User: How can a binder grip a site made of exposed backbone, small polar side chains and a few greasy patches? The target is a Cyanovirin-N domain-containing protein from Pleosporales, possibly just one domain of it.

Target sequence: MKPTALLFLLAGTSSAWIVRNCRGNLQHNWQAGRCYNYDVGTSLMYQSNNGCQITFYEREDCTGVGWGSKSQEKCLALPNNLRIRGVRCDE

Starting minibinder: EKLLWKIQAGKYKIELKEVEDDLGDKHAQAFIYKKNEKGEWLVLEIISAPLPKNEKELEEVIEEVLEELKDVPQLEKAYEIIKKNQ

The predicted pose of the binder on its target:
């Protein structure tokens, strides 16, 4: 168990990023390089220790056309005409 | 939403808008678009920017937005087209 536990700890601590709605009442601590379902709302704020770039997708599996932002720790107002279901942050 | 500045070059467009977030606070966001084969403008990237309070600050924000485009491969082409048309 020890080698496996060490591997998980190293992977988790080096790639974390945080996303929350701008009201601050819903927050996720997620890992870079993984796709997550987006549920934070129409305004969000994100931060990353390593400066990953967030990408939003219409599909919850993060496939197809996506668009991004690098604007960390600032509230981002999302366009009303974009349906966002998937999100990931890549280094 | 209030349009602060816009430029279009070929299949690329940038709109800098004053936007309101979920807290009711106003700030600026640059929306970078590319036109697809169907003639639809698709957002490529959103860049947060300080809300300019006068024409000088607006020019500074525009320059910052254009500089950020240089480092993104897809947007590098848009940046060159926009610079050429200035």
């Amino acid at each position: 168990m020890k080698p496996t536990a060490l591997l998980f700890l190293l992977a988790g601590t080096s790639s974390a990023w945080i996303v929350r709605n701008c009201r601050g009442n819903l927050q996720h601590n997620w890992q870079a390089g993984r796709c997550y379902n987006y549920d934070v709302g129409t305004s969000l704020m994100y931060q990353s220790n390593n400066g990953c770039q967030i990408t939003f997708y219409e599909r919850e599996d993060c496939t197809g056309v996506g668009w991004g932002s690098k604007s960390q720790e600032k509230c981002l107002a999302l366009p009303n005409n974009l349906r966002i279901r998937g999100v990931r942050c890549d280094e | 939403e209030k349009l602060l500045w816009k430029i279009q070059a070929g299949k690329y467009k940038i709109e800098l808008k004053e936007v309101e977030d979920d807290l009711g606070d106003k700030h600026a966001q640059a929306f970078i678009y590319k036109k697809n084969e169907k003639g639809e403008w698709l957002v490529l990237e959103i860049i947060s920017a300080p809300l300019p309070k006068n024409e000088k600050e607006l020019e500074e924000v525009i320059e910052e937005v254009l500089e950020e485009l240089k480092d993104v491969p897809q947007l590098e082409k848009a940046y060159e087209i926009i610079k050429k048309n200035q």

Model: It has to replace the water around those polar groups with hydrogen bonds while fitting the nonpolar patches. At the start, the binder's fourth strand pairs with the target's backbone at Gly68, and its second and third strands and the loop between them reach target Arg23, Ser43 and Cys75. All structures and binding outcomes here come from computation, and none is measured.

User: What does p.Glu45Asn do in the binder's fourth strand?

Model: It is predicted to be tolerated, with no real change. Glu45 rests against target Ser69, while the shorter, neutral Asn only grazes Gly68 and Ser69. The charge seems dispensable here. The starting design stays as the template, the best design so far, on which each round builds.

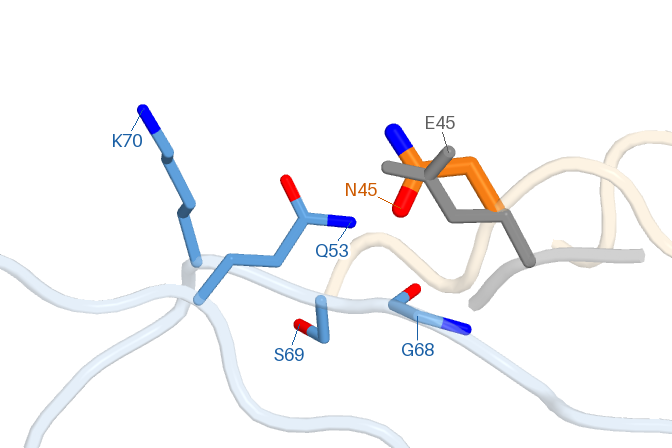
p.Glu45Asn near target Gln53, Gly68, Ser69 and Lys70, with the old side chain gray, the new one orange and target residues blue. Here and below, any dashes link polar atoms that lie close in one sampled model; the text follows the consensus of the predictions, so the two can differ.

User: What about p.Glu20Asn with p.Asp22Ser?

Model: The pair is expected to hurt. Glu20, in the second strand, only brushes target Ala77, but Asp22, in the following loop, hydrogen-bonds with target Arg23, Thr42 and Ser43. The variant cannot be placed reliably, and losing those bonds is only one possible cause.

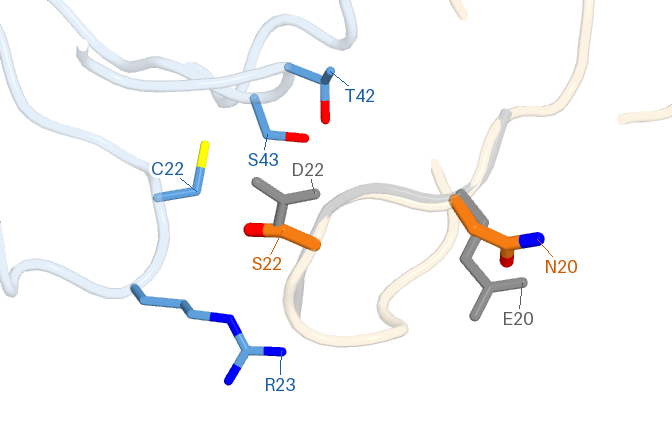
p.Glu20Asn and p.Asp22Ser with target Cys22, Arg23, Thr42 and Ser43.

User: And p.Leu44Gly, in the loop before the fourth strand?

Model: Predicted binding is about the same, so the template stays. Leu44 bonds backbone to backbone with target Gly68, which Gly44 merely skims. New contacts may compensate, including binder Glu1 with target Pro79 and Asn80.

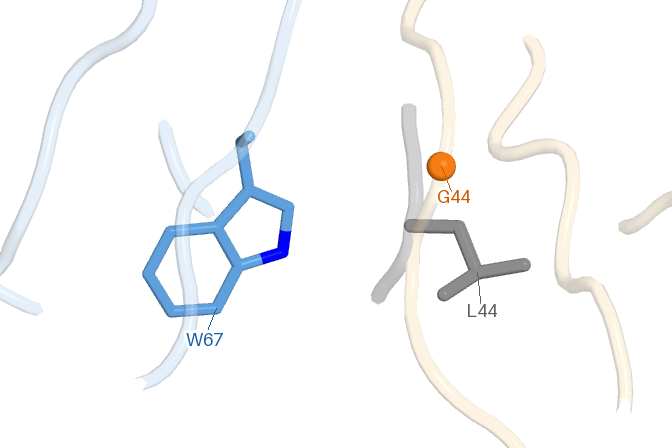
p.Leu44Gly beside target Trp67.

User: How does p.Asp22Leu fare?

Model: It is predicted to be damaging. Leu is close to Asp in size, but its side chain cannot hydrogen-bond with target Thr42 or Ser43. The variant's placement is uncertain, though a hydrocarbon probably suits this polar patch poorly.

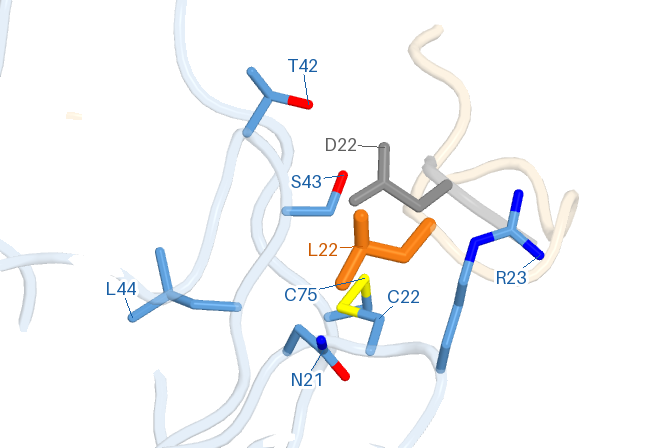
p.Asp22Leu laid onto the template's pose, near target Arg23, Thr42 and Ser43.

User: Suppose p.Asp22His comes with p.His27Trp?

Model: That variant is predicted to bind worse, and its position on the target is unresolved. It replaces both the Asp22 carboxylate and His27, a third-strand residue that touches target Cys75 and bonds to its backbone. This round cannot separate their effects.

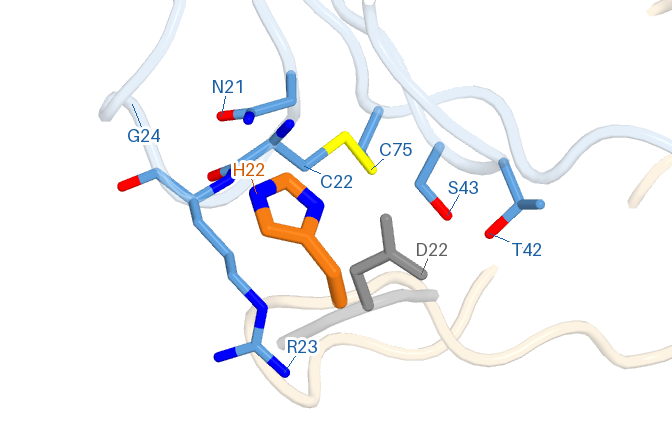
p.Asp22His laid onto the template's pose, near target Arg23, Thr42, Ser43 and Cys75.

User: And p.Asp22Thr with p.His27Tyr?

Model: These are also expected to hurt. Thr has a hydroxyl but lacks the charge that Asp brings to the patch around target Ser43, and Tyr changes the ring facing target Cys75. With no dependable structure, either could be responsible.

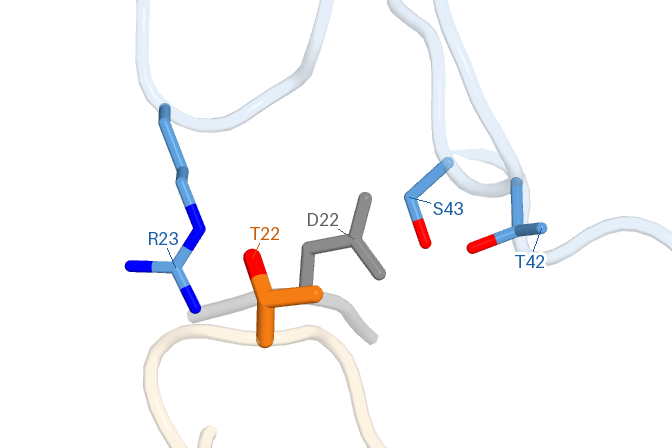
p.Asp22Thr laid onto the template's pose, with target Arg23, Thr42 and Ser43.

User: What does p.His27Trp do alone?

Model: It is predicted to be advantageous and enters the template. Trp gives up the hydrogen bond to target Cys75 but lies against both Lys74 and Cys75. The broader ring apparently covers enough surface to outweigh that loss, and the loss of binder Asp22's bond to target Thr42. This points to His22 as the likely problem in the earlier pairing.

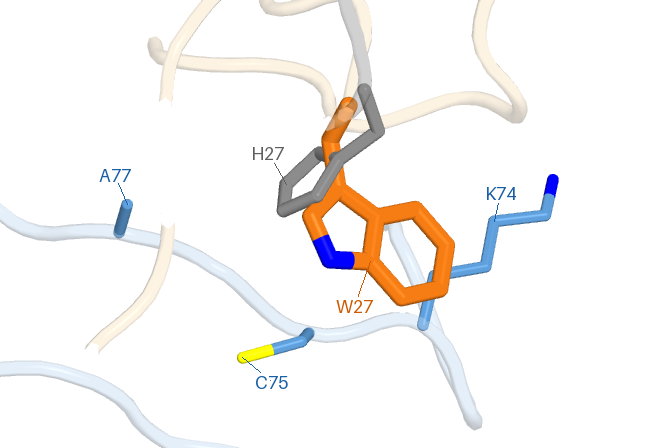
p.His27Trp with target Lys74, Cys75 and Ala77.

User: What happens with p.Ile46Phe in the fourth strand?

Model: It is predicted to be severely damaging. Ile46 nestles against target Trp67 and Pro79, while its backbone bonds with Gly68 and Ser69. The variant has no trustworthy placement, but a rigid ring may be too bulky to let the strands pair.

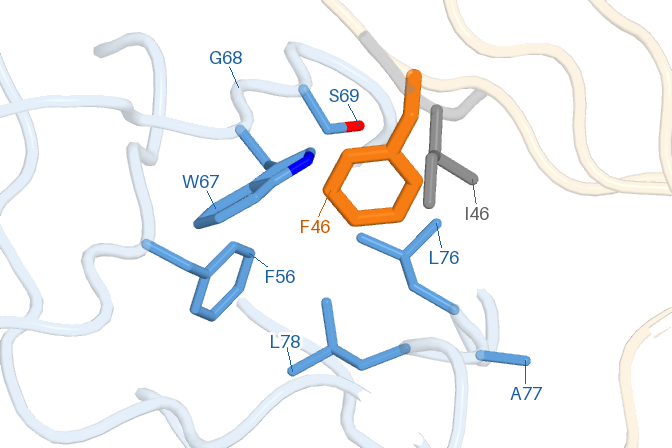
p.Ile46Phe among target Phe56, Trp67, Gly68, Ser69, Leu76 and Leu78.

User: And p.Asp21Met in the second strand?

Model: The design is predicted to bind far worse, with no clear docking position. Asp21 simply leans on target Cys75, which does not explain so large an effect. Its charge or short length may matter.

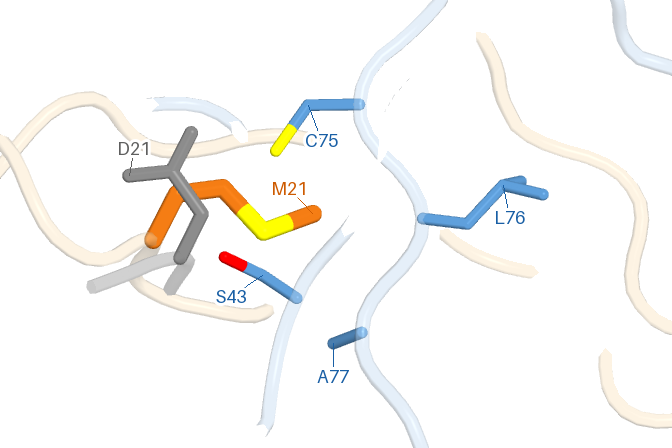
p.Asp21Met near target Ser43, Cys75, Leu76 and Ala77.

User: How about p.Asp22Thr with p.Leu23Tyr?

Model: This loop pair is expected to hurt. In the template, Asp22 contacts target Ser43, and Leu23 sits against target Cys22 and Arg23. The new contacts are uncertain and neither mutation is isolated, though every variant lacking Asp22 so far is predicted to bind worse.

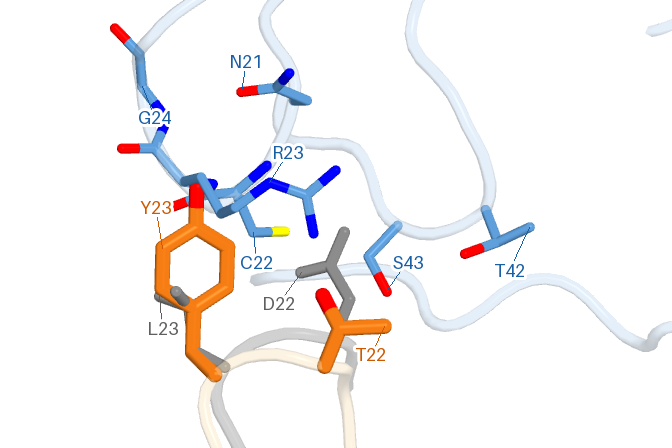
p.Asp22Thr and p.Leu23Tyr laid onto the template's pose, near target Cys22, Arg23, Thr42 and Ser43.

User: What does p.Glu45Ile do?

Model: It is expected to hurt badly. Glu45 now lies against target Gly68, and the variant cannot be positioned with confidence. Since Asn is tolerated on the starting design, the likelier problem is a branched, nonpolar side chain beside polar backbone, rather than the missing charge.

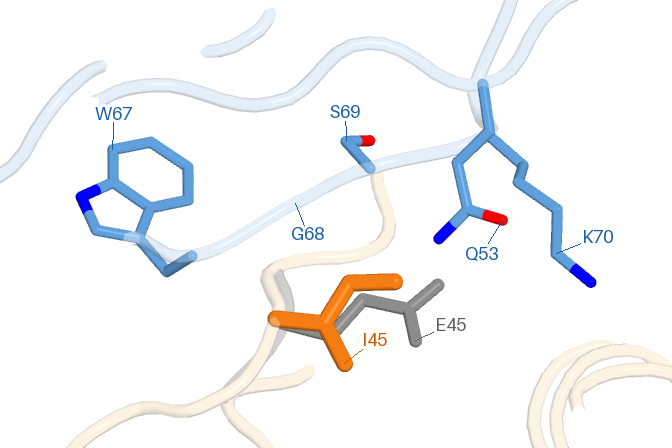
p.Glu45Ile laid onto the template's pose, near target Gln53, Gly68, Ser69 and Lys70.

User: And p.Ile46Met?

Model: It is predicted to be damaging, though less so than Phe. Met keeps a greasy side chain for target Trp67 and Pro79, yet its placement is unreliable. Both results suggest that Ile's compact, branched shape matters as well as its hydrophobicity.

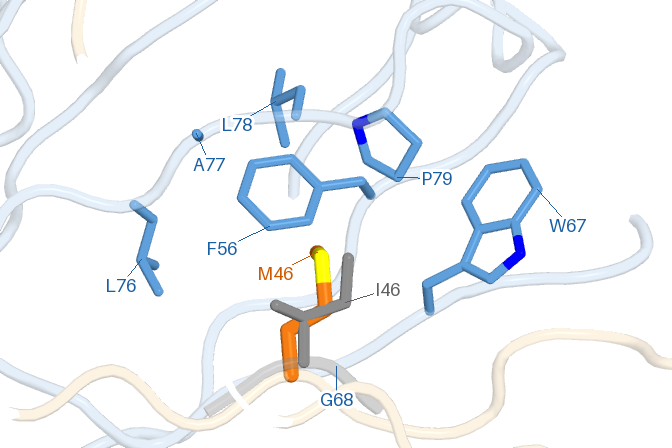
p.Ile46Met among target Phe56, Trp67, Leu76, Leu78 and Pro79.

User: Further along that strand, what about p.Ala49Leu?

Model: Predicted binding is much worse. Ala49 makes only glancing contact with target Lys74, and the variant yields no firm arrangement. Leu might crowd the interface or the binder's own fold, but the contacts do not say.

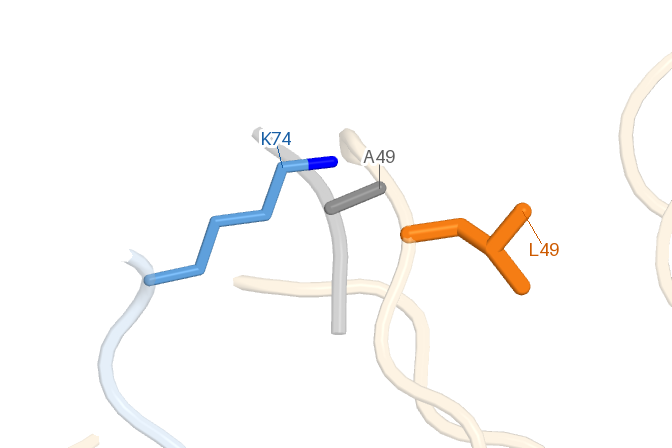
p.Ala49Leu beside target Lys74.

User: And its neighbor, p.Ser48Val?

Model: That is predicted to be highly damaging. Ser48 touches target Leu76, bonds through its backbone to Ser71, and appears to offer its hydroxyl to the backbone of Cys75. Val's contacts are unresolved, but it has no hydroxyl and adds bulk in what is probably a tight spot.

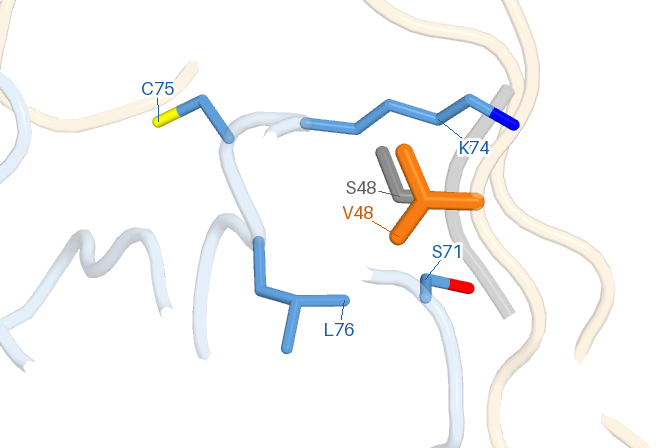
p.Ser48Val laid onto the template's pose, with target Ser71, Lys74, Cys75 and Leu76.

User: What comes of p.Leu23Glu with p.Gln29Thr?

Model: Together they are expected to help greatly, and both join the template. Binder Glu23 forms a salt bridge with target Arg23, where Leu offered only nonpolar contact. In the third strand, Thr29 keeps Gln's hydrogen bond to the backbone of target Ala77, with less packing.

The binder also shifts. Its Val19 meets target Leu78 and Pro79, and its Glu1 meets Pro79, while its Asp21 and Asp22 release target Cys75 and Ser43, respectively. The salt bridge is an appealing explanation, but neither mutation can be credited alone.

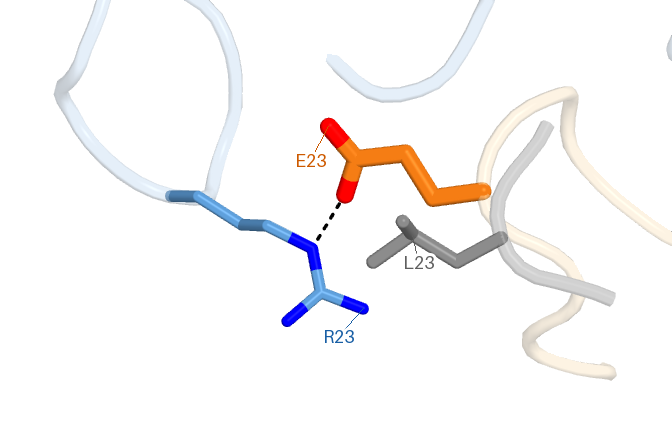
p.Leu23Glu with target Arg23, the old binder laid onto the new pose.

User: What about p.Leu44Pro?

Model: It is predicted to bind better and is carried forward. After the shift, Leu44 only brushes target Gln53 and Gly68, whereas Pro44 restores the backbone bond to Gly68, necessarily through its carbonyl. Binder Phe31, Val43 and Glu45 gain contacts with target Trp67, Gly66 and Gln53, respectively. Given that Gly is tolerated earlier, Leu's side chain seems unimportant, and Pro may help by holding the loop in a shape suited to pairing.

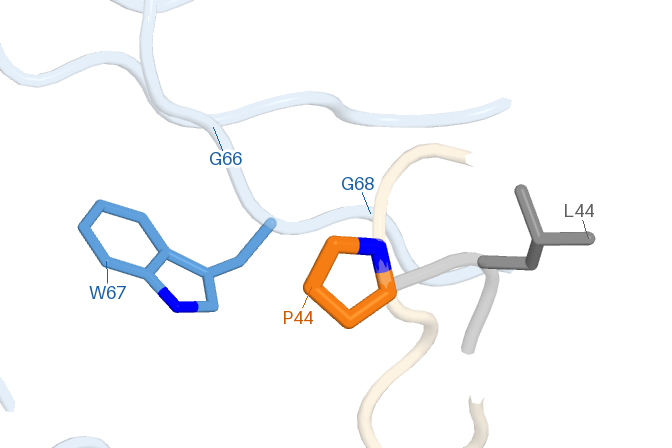
p.Leu44Pro beside target Gly66, Trp67 and Gly68.

User: And p.Lys34Ile with p.Ile82Leu?

Model: The combination is expected to hurt, so it is left out. Neither position, in the third strand and second helix, keeps steady contact with the target before or after. Binder Val43 loses target Gly66 while binder Pro73 gains target Lys70, so the effect is presumably indirect.

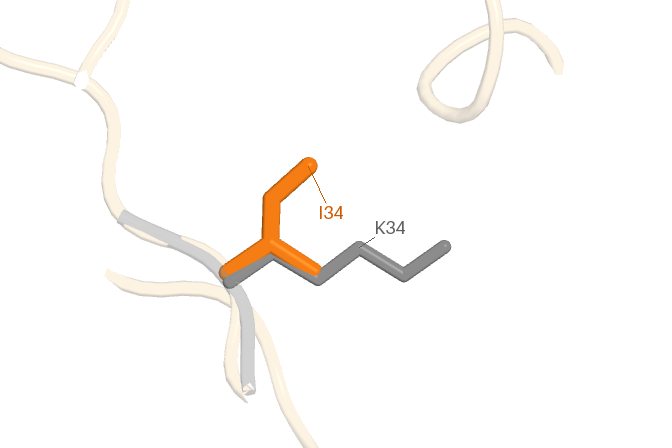
p.Lys34Ile, with no target residue close enough to be drawn.

User: What does p.Lys17Tyr do in the second strand?

Model: It is predicted to be tolerated, without a clear gain, and the template stays. Neither Lys nor Tyr steadily touches the target. Changes elsewhere may cancel out: binder Pro44 picks up target Trp67, for example, while binder Glu20 loses its backbone bond with target Asn80.

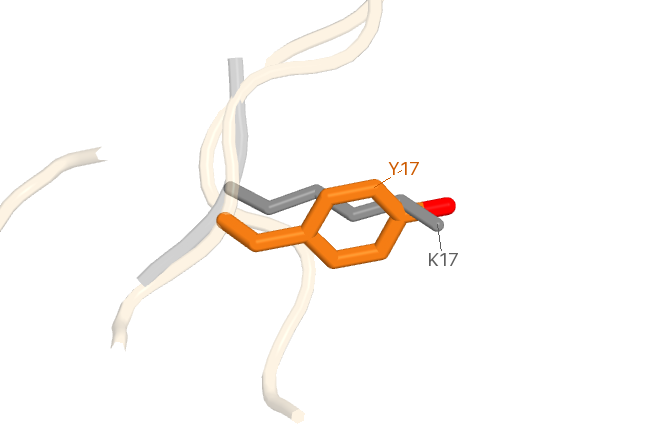
p.Lys17Tyr, with no target residue near enough to show.

User: Which design comes out best overall?

Model: The one carrying p.Leu23Glu, p.His27Trp, p.Gln29Thr and p.Leu44Pro. It is predicted to bind far better than the start, with a confidently modelled interface.

Final sequence: EKLLWKIQAGKYKIELKEVEDDEGDKWATAFIYKKNEKGEWLVPEIISAPLPKNEKELEEVIEEVLEELKDVPQLEKAYEIIKKNQ

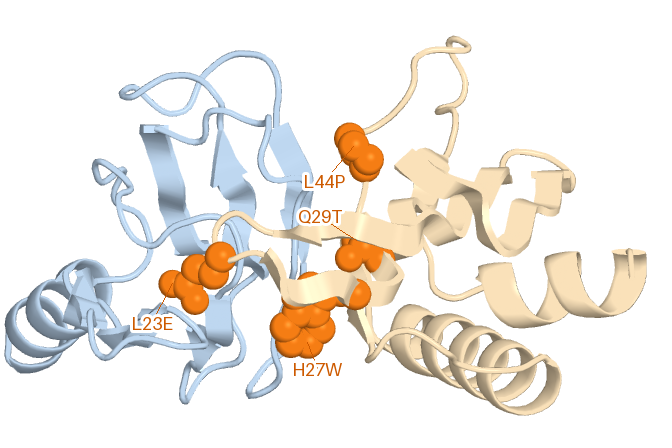
The final complex, with the target pale blue, the binder pale orange and side chains that differ from the start as orange spheres.

User: So what does this target want from a binder?

Model: The predictions favor backbone pairing with target Gly68, supported by binder Pro44 and a compact, branched Ile46. Binder Val19, Phe31 and Ile46 cover the greasy patch formed by target Trp67, Leu76, Leu78 and Pro79, and the broad ring of Trp27 lies over target Cys75 and Ala77. Binder Thr29 and Ser48 supply small hydroxyl side chains for the target's backbone at Ala77.

Around that core, the favored design is acidic. Binder Asp21 and Asp22 bond with target Ser43 and Thr42, binder Glu23 and Asp25 pair with target Arg23, and binder Glu64 and Glu68 pair with target Lys74, though several of these roles are never tested alone.

The predictions disfavor greasy replacements at binder positions 21, 22, 45 and 48, a ring or flexible chain at 46, and added bulk at 49.